# Fitting a nanobody to recombination endonuclease VII

How does a binder cover a surface that is both acidic and greasy? This site on recombination endonuclease VII from Streptomycetaceae sets glutamates and an aspartate among leucines, alanines and prolines. Burying the nonpolar groups is favorable, but a carboxylate stripped of water needs a new partner.

Every structure and binding effect here is computed by a structure prediction model, and none is measured.

Target: MTVEAQVEQRLREALPPACHFWPYLRAVPLPDQDPVELLVEWQAGRCAACGHPHHQDVVVDHAHESGLVRGLLCAVCNNAEGIAPPRHPRWFRYRTLPPTVILGIQITYGKAVRKRLDQLLADAQQPSAPR

Starting nanobody: QVQLVESGGGSVQPGGSLRLSCVVSGYTFSNLAIGWFRQVPGKGLEWVSGIYVIVGVPYYADSVKGRFTISQDNAKNTVYLQMNSLKPEDTAMYYCAARPLFSGRGFKYQYWGKGTQVTVSS

Predicted complex (target, then binder):
Amino acid sequence: MTVEAQVEQRLREALPPACHFWPYLRAVPLPDQDPVELLVEWQAGRCAACGHPHHQDVVVDHAHESGLVRGLLCAVCNNAEGIAPPRHPRWFRYRTLPPTVILGIQITYGKAVRKRLDQLLADAQQPSAPR
Amino acid sequence: QVQLVESGGGSVQPGGSLRLSCVVSGYTFSNLAIGWFRQVPGKGLEWVSGIYVIVGVPYYADSVKGRFTISQDNAKNTVYLQMNSLKPEDTAMYYCAARPLFSGRGFKYQYWGKGTQVTVSS
Repeated sequence: MTVEAQVEQRLREALPPACHFWPYLRAVPLPDQDPVELLVEWQAGRCAACGHPHHQDVVVDHAHESGLVRGLLCAVCNNAEGIAPPRHPRWFRYRTLPPTVILGIQITYGKAVRKRLDQLLADAQQPSAPR
Repeated sequence: QVQLVESGGGSVQPGGSLRLSCVVSGYTFSNLAIGWFRQVPGKGLEWVSGIYVIVGVPYYADSVKGRFTISQDNAKNTVYLQMNSLKPEDTAMYYCAARPLFSGRGFKYQYWGKGTQVTVSS
């Protein structure tokens, strides 16, 4: 790997997660709004870290100690988050200010969240109008 | 009320291209998710592609990835589906559909156009 490639890689790793640049997608939670629906909609089908679409390979990321969902990540970014050292610049920023904290919502991690996420994504691909 | 008008359908030979348009009115364009669906006569609707207009993030069914491109022109309140390398199995009535973002009502599409016919045959 060239010195230029090593520098470029370090610069990319130092960038904040993509979700920190999404201020124009601000949502105000409704009193009865499903927080999973809000999270998915706010992320607009993007990985919270890399910002690329994750339509079918989305992982529900959570903090193990609290059991709370942080955000939605693609498989690649989820693996990178899981092996990153505590002081990794991008992943420290993500863990400190993930999508659920940005939105001011709490989602307890579990099978119900995965089921709801899968249903929402399936509904977006399933027709609802008469044919 | 949201209204959607598709156009750009027609007949082409296999390997050809068409561009579909979906003109949207009656709602703030950037607050919509727009999808393309298609239906072969006697079959159910099949999801083809979608876009979150506010950020321009596209999505594709596996059957059309690499061949179809969804895009938008915010000045014209229009979403496009560029269809390249068309195959006979792409023959269908194509519908655009819309749903408001942040509605609290799930992700099923609520508003539908009348459709535009695409025919791919020798």

Numbering runs sequentially along each chain, without an antibody scheme. Substitutions are always in the nanobody, and each variant is built on and compared with the best so far, the working design.

## 1. Arg99Lys + Gly104Ala + Arg105Lys

In the CDR3 loop, Arg99 forms a salt bridge with target Glu41, while the backbones of Gly104 and Arg105 hydrogen-bond to target Glu37. Predicted binding is far weaker, and the nanobody cannot be placed reliably. Both lysines keep their charge, so geometry may matter, though no single substitution can be blamed.

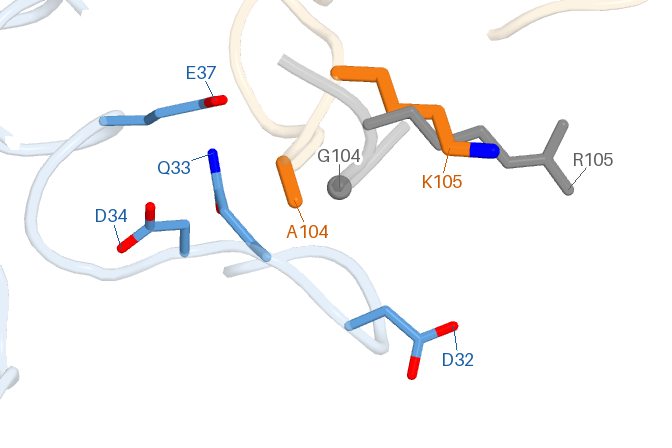
Gly104Ala + Arg105Lys near target Gln33 and Glu37, with old side chains gray, new ones orange and target residues blue. In every panel, a dashed line is a polar contact in that particular model; the text follows the consensus of the predictions, so the two can differ.

## 2. Tyr59Arg + Arg99Gln + Gly104Leu

Tyr59 in CDR2 hydrogen-bonds to the backbone of target Ala44 and rests against target His55. Arg99 and Gly104 hold the two target glutamates. The modelled interaction gets much weaker, leaving no dependable pose. Neutral glutamine cannot form the salt bridge, which is one plausible cause.

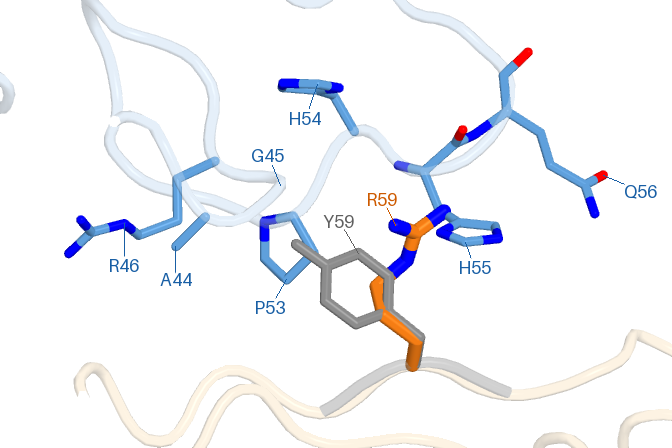
Tyr59Arg, overlaid on the earlier pose, near target Ala44 and His55.

## 3. Ser103Arg + Phe107Trp + Tyr109Arg

Ser103 only grazes target Glu37, whereas Phe107 lies against target Glu37, Val40, Glu41, Leu120 and Ala124. Tyr109 touches target Ala124, and its backbone bonds to target Ser128. The combination is predicted to be severely damaging. No convincing complex forms, perhaps because tryptophan crowds the space between the target's helices.

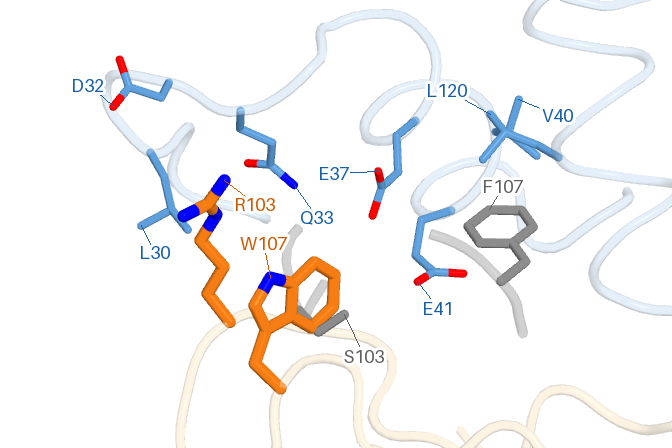
Phe107Trp + Ser103Arg, overlaid on the earlier pose, near target Glu37, Val40 and Leu120.

## 4. Tyr59His + Lys108Arg

Tyr59 contacts target Ala44 and His55, and Lys108 leans on target Asp123. Predicted binding is stronger, and this becomes the working design.

His59 keeps the bond to target Ala44, adds one to target His55, and also packs against target Gly45 and Pro53. Arg108 gains a salt bridge with target Asp123. Elsewhere, binder Trp112 meets target Pro130, while binder Val55 leaves target Arg46. Either new polar pairing could explain the gain: histidine offers two ring nitrogens for hydrogen bonding, and arginine's flat guanidinium suits a carboxylate.

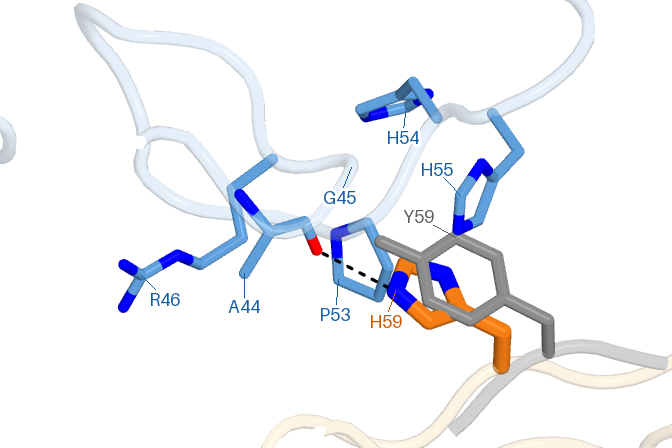
Tyr59His beside target Ala44, Gly45, Pro53 and His55.

## 5. Tyr52His + Leu101Phe + Gly106Ser

Tyr52 sits against target Ala44 and Leu101 against target Glu41, while the Gly106 backbone bonds to target Glu37. The variant is far inferior by the score, with no trustworthy placement. Extra bulk at 101 or 106 might distort CDR3 where it meets the glutamates.

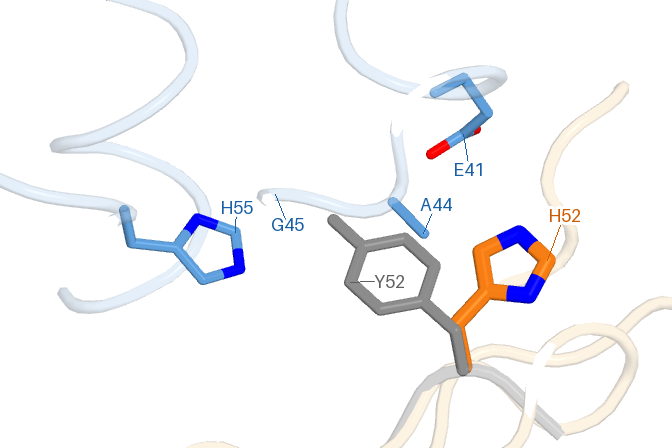
Tyr52His, overlaid on the earlier pose, near target Glu41 and Ala44.

## 6. His59Tyr + Phe107Arg

His59 bonds to target Ala44 and His55, and Phe107 covers the patch around target Leu120. Replacing both is predicted to weaken binding sharply, and the pose becomes uncertain. Tyrosine at 59 allowed a pose at the start, so the likelier cause is arginine's charge on a partly nonpolar patch.

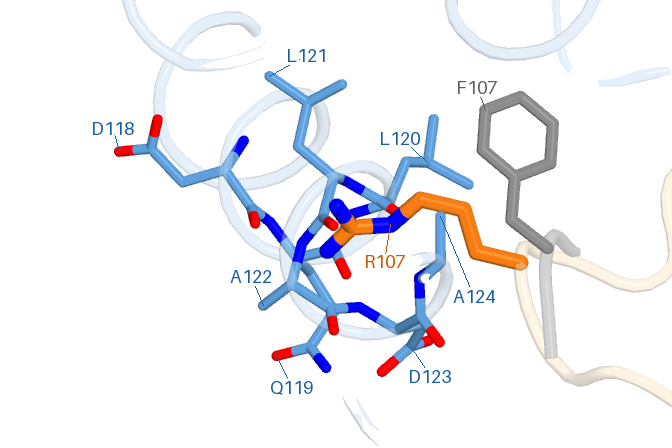
Phe107Arg, overlaid on the earlier pose, near target Leu120, Asp123 and Ala124.

## 7. Ala33Tyr + Val57Ile + His59Tyr

Ala33 in CDR1 has no stable contact, Val57 touches target Ala44 and Arg46, and His59 bonds to target Ala44 and His55. Predicted binding is about the same, so the working design stays.

Tyr33 brushes target His55, and Ile57 meets target Arg46 and Pro53. Tyr59 bonds to the backbones of target Ala44 and Gly45, and binder Tyr109 to that of target Ala124. The added bonds may offset the one lost to target His55.

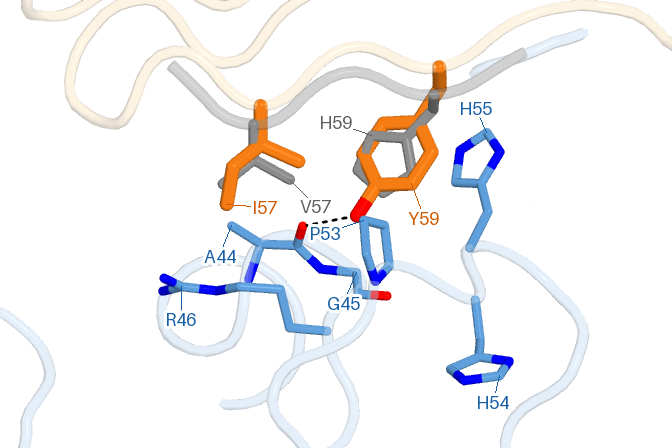
His59Tyr + Val57Ile beside target Ala44, Arg46, Pro53 and His55.

## 8. Gly106Ile + Phe107Trp

Gly106 bonds through its backbone to target Glu37, and Phe107 spans target Val40 and Leu120. The modelled interaction gets far weaker, without a reliable pose. Two larger neighbors may be more than the loop can fit against the helices.

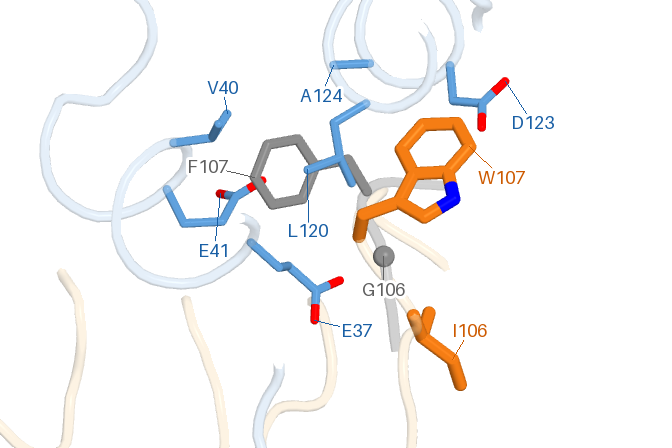
Phe107Trp + Gly106Ile near target Glu37, Val40 and Leu120.

## 9. Ile34Val + Phe107Leu + Tyr109Pro

Ile34 makes no lasting target contact, Phe107 bridges the helices, and Tyr109 rests on target Ala124. This set is predicted to be advantageous, and all three substitutions carry forward.

Leu107 retains target Glu41, Leu120 and Ala124 but releases Glu37 and Val40. Pro109 lies against target Pro127, and Val34 stays off the interface. Leucine may fit more easily and proline may stiffen the loop, but their effects cannot be separated.

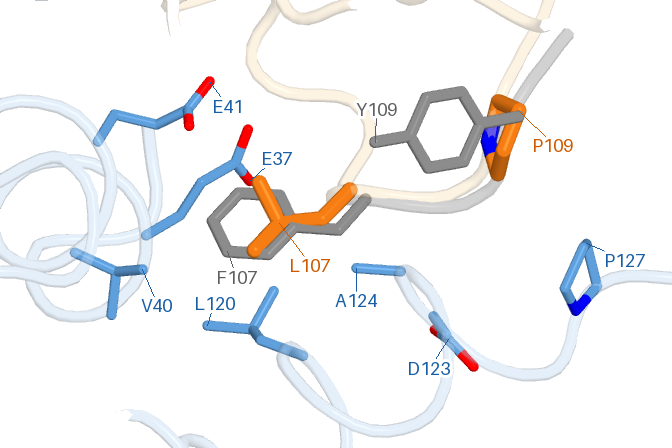
Phe107Leu + Tyr109Pro beside target Glu41, Leu120, Ala124 and Pro127.

## 10. Val57Ile + Ser103Asn

Val57 packs against target Arg46, and Ser103 skims target Glu37. Predicted binding is much weaker. Both new residues keep those contacts, while binder Arg108 gains target Pro127 and binder Tyr95 loses target Pro130. These small shifts do not explain the drop.

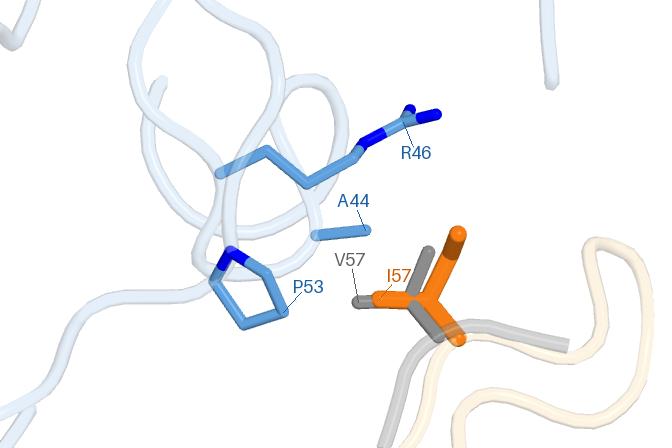
Val57Ile near target Ala44, Arg46 and Pro53.

## 11. Ala33Phe + Pro58Arg

Ala33 has no regular target partner, and Pro58 only just reaches target Pro53. The pair is superior by the score and joins the working design.

Neither new side chain adds a contact, but binder Tyr52 now hydrogen-bonds to target Glu41. The benefit may be indirect, through repositioning of neighboring residues.

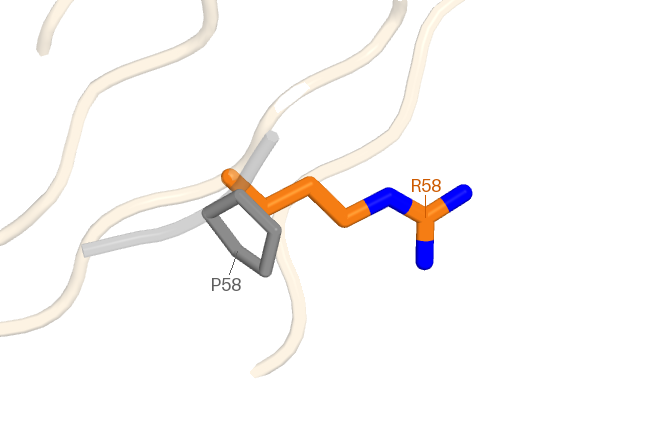
Pro58Arg, with no target residue close enough to be drawn.

## 12. Tyr52Val + Pro100Ser + Ser103Asp

Tyr52 bonds to target Glu41 and touches target Ala44. Pro100 grazes target Glu41, as Ser103 does target Leu30 and Glu37. The changes are predicted to weaken binding greatly, and no clear pose emerges. Valine lacks tyrosine's hydroxyl, serine may loosen the loop, and aspartate may repel target Glu37.

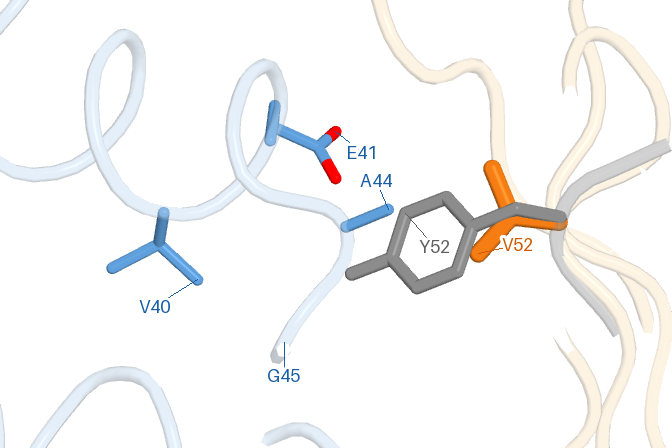
Tyr52Val, overlaid on the earlier pose, near target Glu41 and Ala44.

## 13. Ile54Met + Gly104Arg

Ile54 touches target Leu25, and the Gly104 backbone bonds to target Glu37. The substitutions are predicted to be tolerated, with essentially no change, and are not kept.

Met54 still meets target Leu25. Arg104 preserves the backbone bond and adds packing against target Leu30 and Gln33, so glycine appears dispensable here.

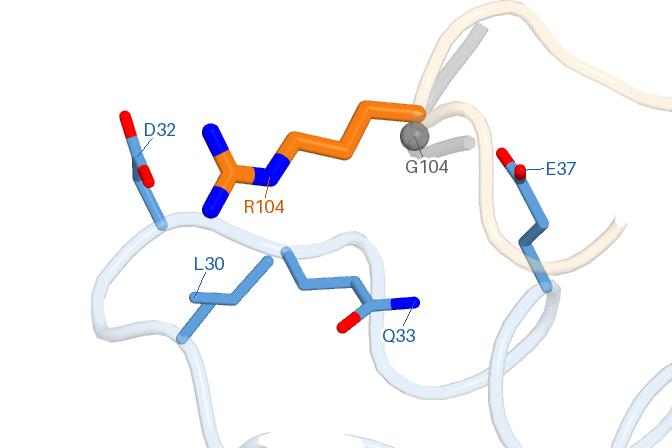
Gly104Arg beside target Leu30, Gln33 and Glu37.

## 14. Ser103Gly + Leu107Arg + Arg108Gly

Ser103 lightly touches target Leu30 and Glu37, Leu107 covers target Glu41, Leu120 and Ala124, and Arg108 pairs with target Asp123. The modelled interaction gets much weaker.

The nanobody adopts a different pose, with Arg107 against target Leu30 and neither glycine in stable contact. Losing both a nonpolar anchor and a salt bridge probably undermines the original arrangement.

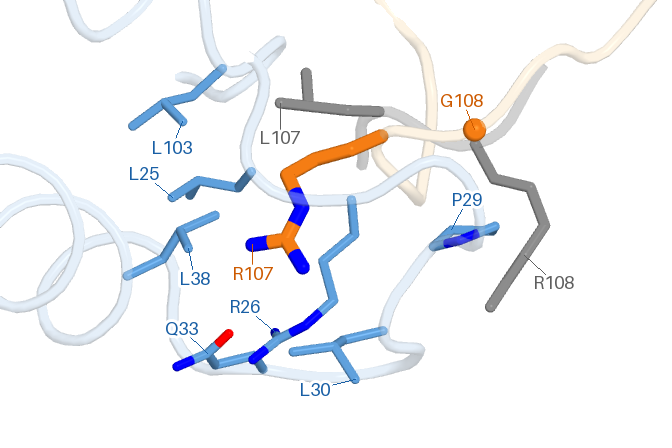
Leu107Arg + Arg108Gly, with the old binder overlaid on the new pose, near target Leu25, Leu30 and Gln33.

## 15. Gly104Val + Gly106Leu

Both glycines offer backbone hydrogen bonds to target Glu37. Predicted binding is far weaker, with no credible placement. Since position 104 accepts arginine, suspicion falls on 106, although branched valine could also strain the turn.

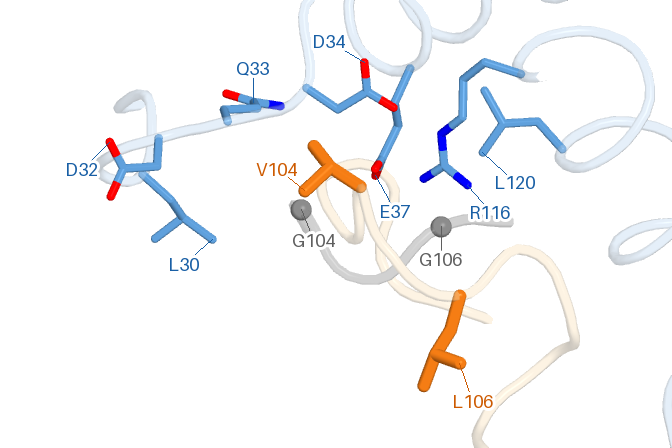
Gly104Val + Gly106Leu, overlaid on the earlier pose, near target Gln33, Glu37 and Leu120.

## What this target wants

The best design is variant 11, which carries Ala33Phe + Ile34Val + Pro58Arg + Tyr59His + Phe107Leu + Lys108Arg + Tyr109Pro. Its predicted binding is far stronger than the starting nanobody's, and its interface is modelled with confidence.

Final nanobody: QVQLVESGGGSVQPGGSLRLSCVVSGYTFSNLFVGWFRQVPGKGLEWVSGIYVIVGVRHYADSVKGRFTISQDNAKNTVYLQMNSLKPEDTAMYYCAARPLFSGRGLRPQYWGKGTQVTVSS

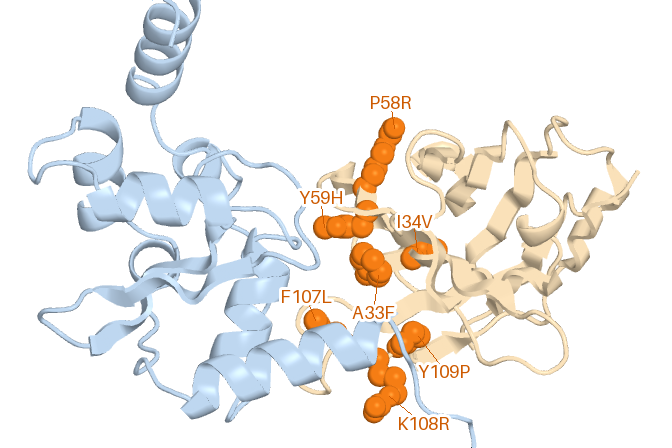
The final complex, with the target pale blue, the binder pale orange and substituted side chains as orange spheres.

The predictions favor a partner for each of three target carboxylates. Target Glu41 takes binder Arg99 and Tyr52, target Asp123 takes binder Arg108, and target Glu37 takes the binder backbone at 104 and 106.

They also favor nonpolar packing around these bonds. Binder Phe102, never varied, lies against target Leu25, Ala27, Leu38, Glu41 and Trp42. A medium-sized hydrophobic side chain at 107 covers target Leu120 and Ala124, while binder Pro109, Phe37 and Trp112 gather around target Pro127. At 59, a ring that can hydrogen-bond suits the backbone of target Ala44.

The predictions argue against tryptophan or arginine at 107 and against replacing binder Tyr52, Arg99, Ser103 or Gly106. Every variant with such a change fares far worse, but each carries other substitutions too, so these cautions remain inferences.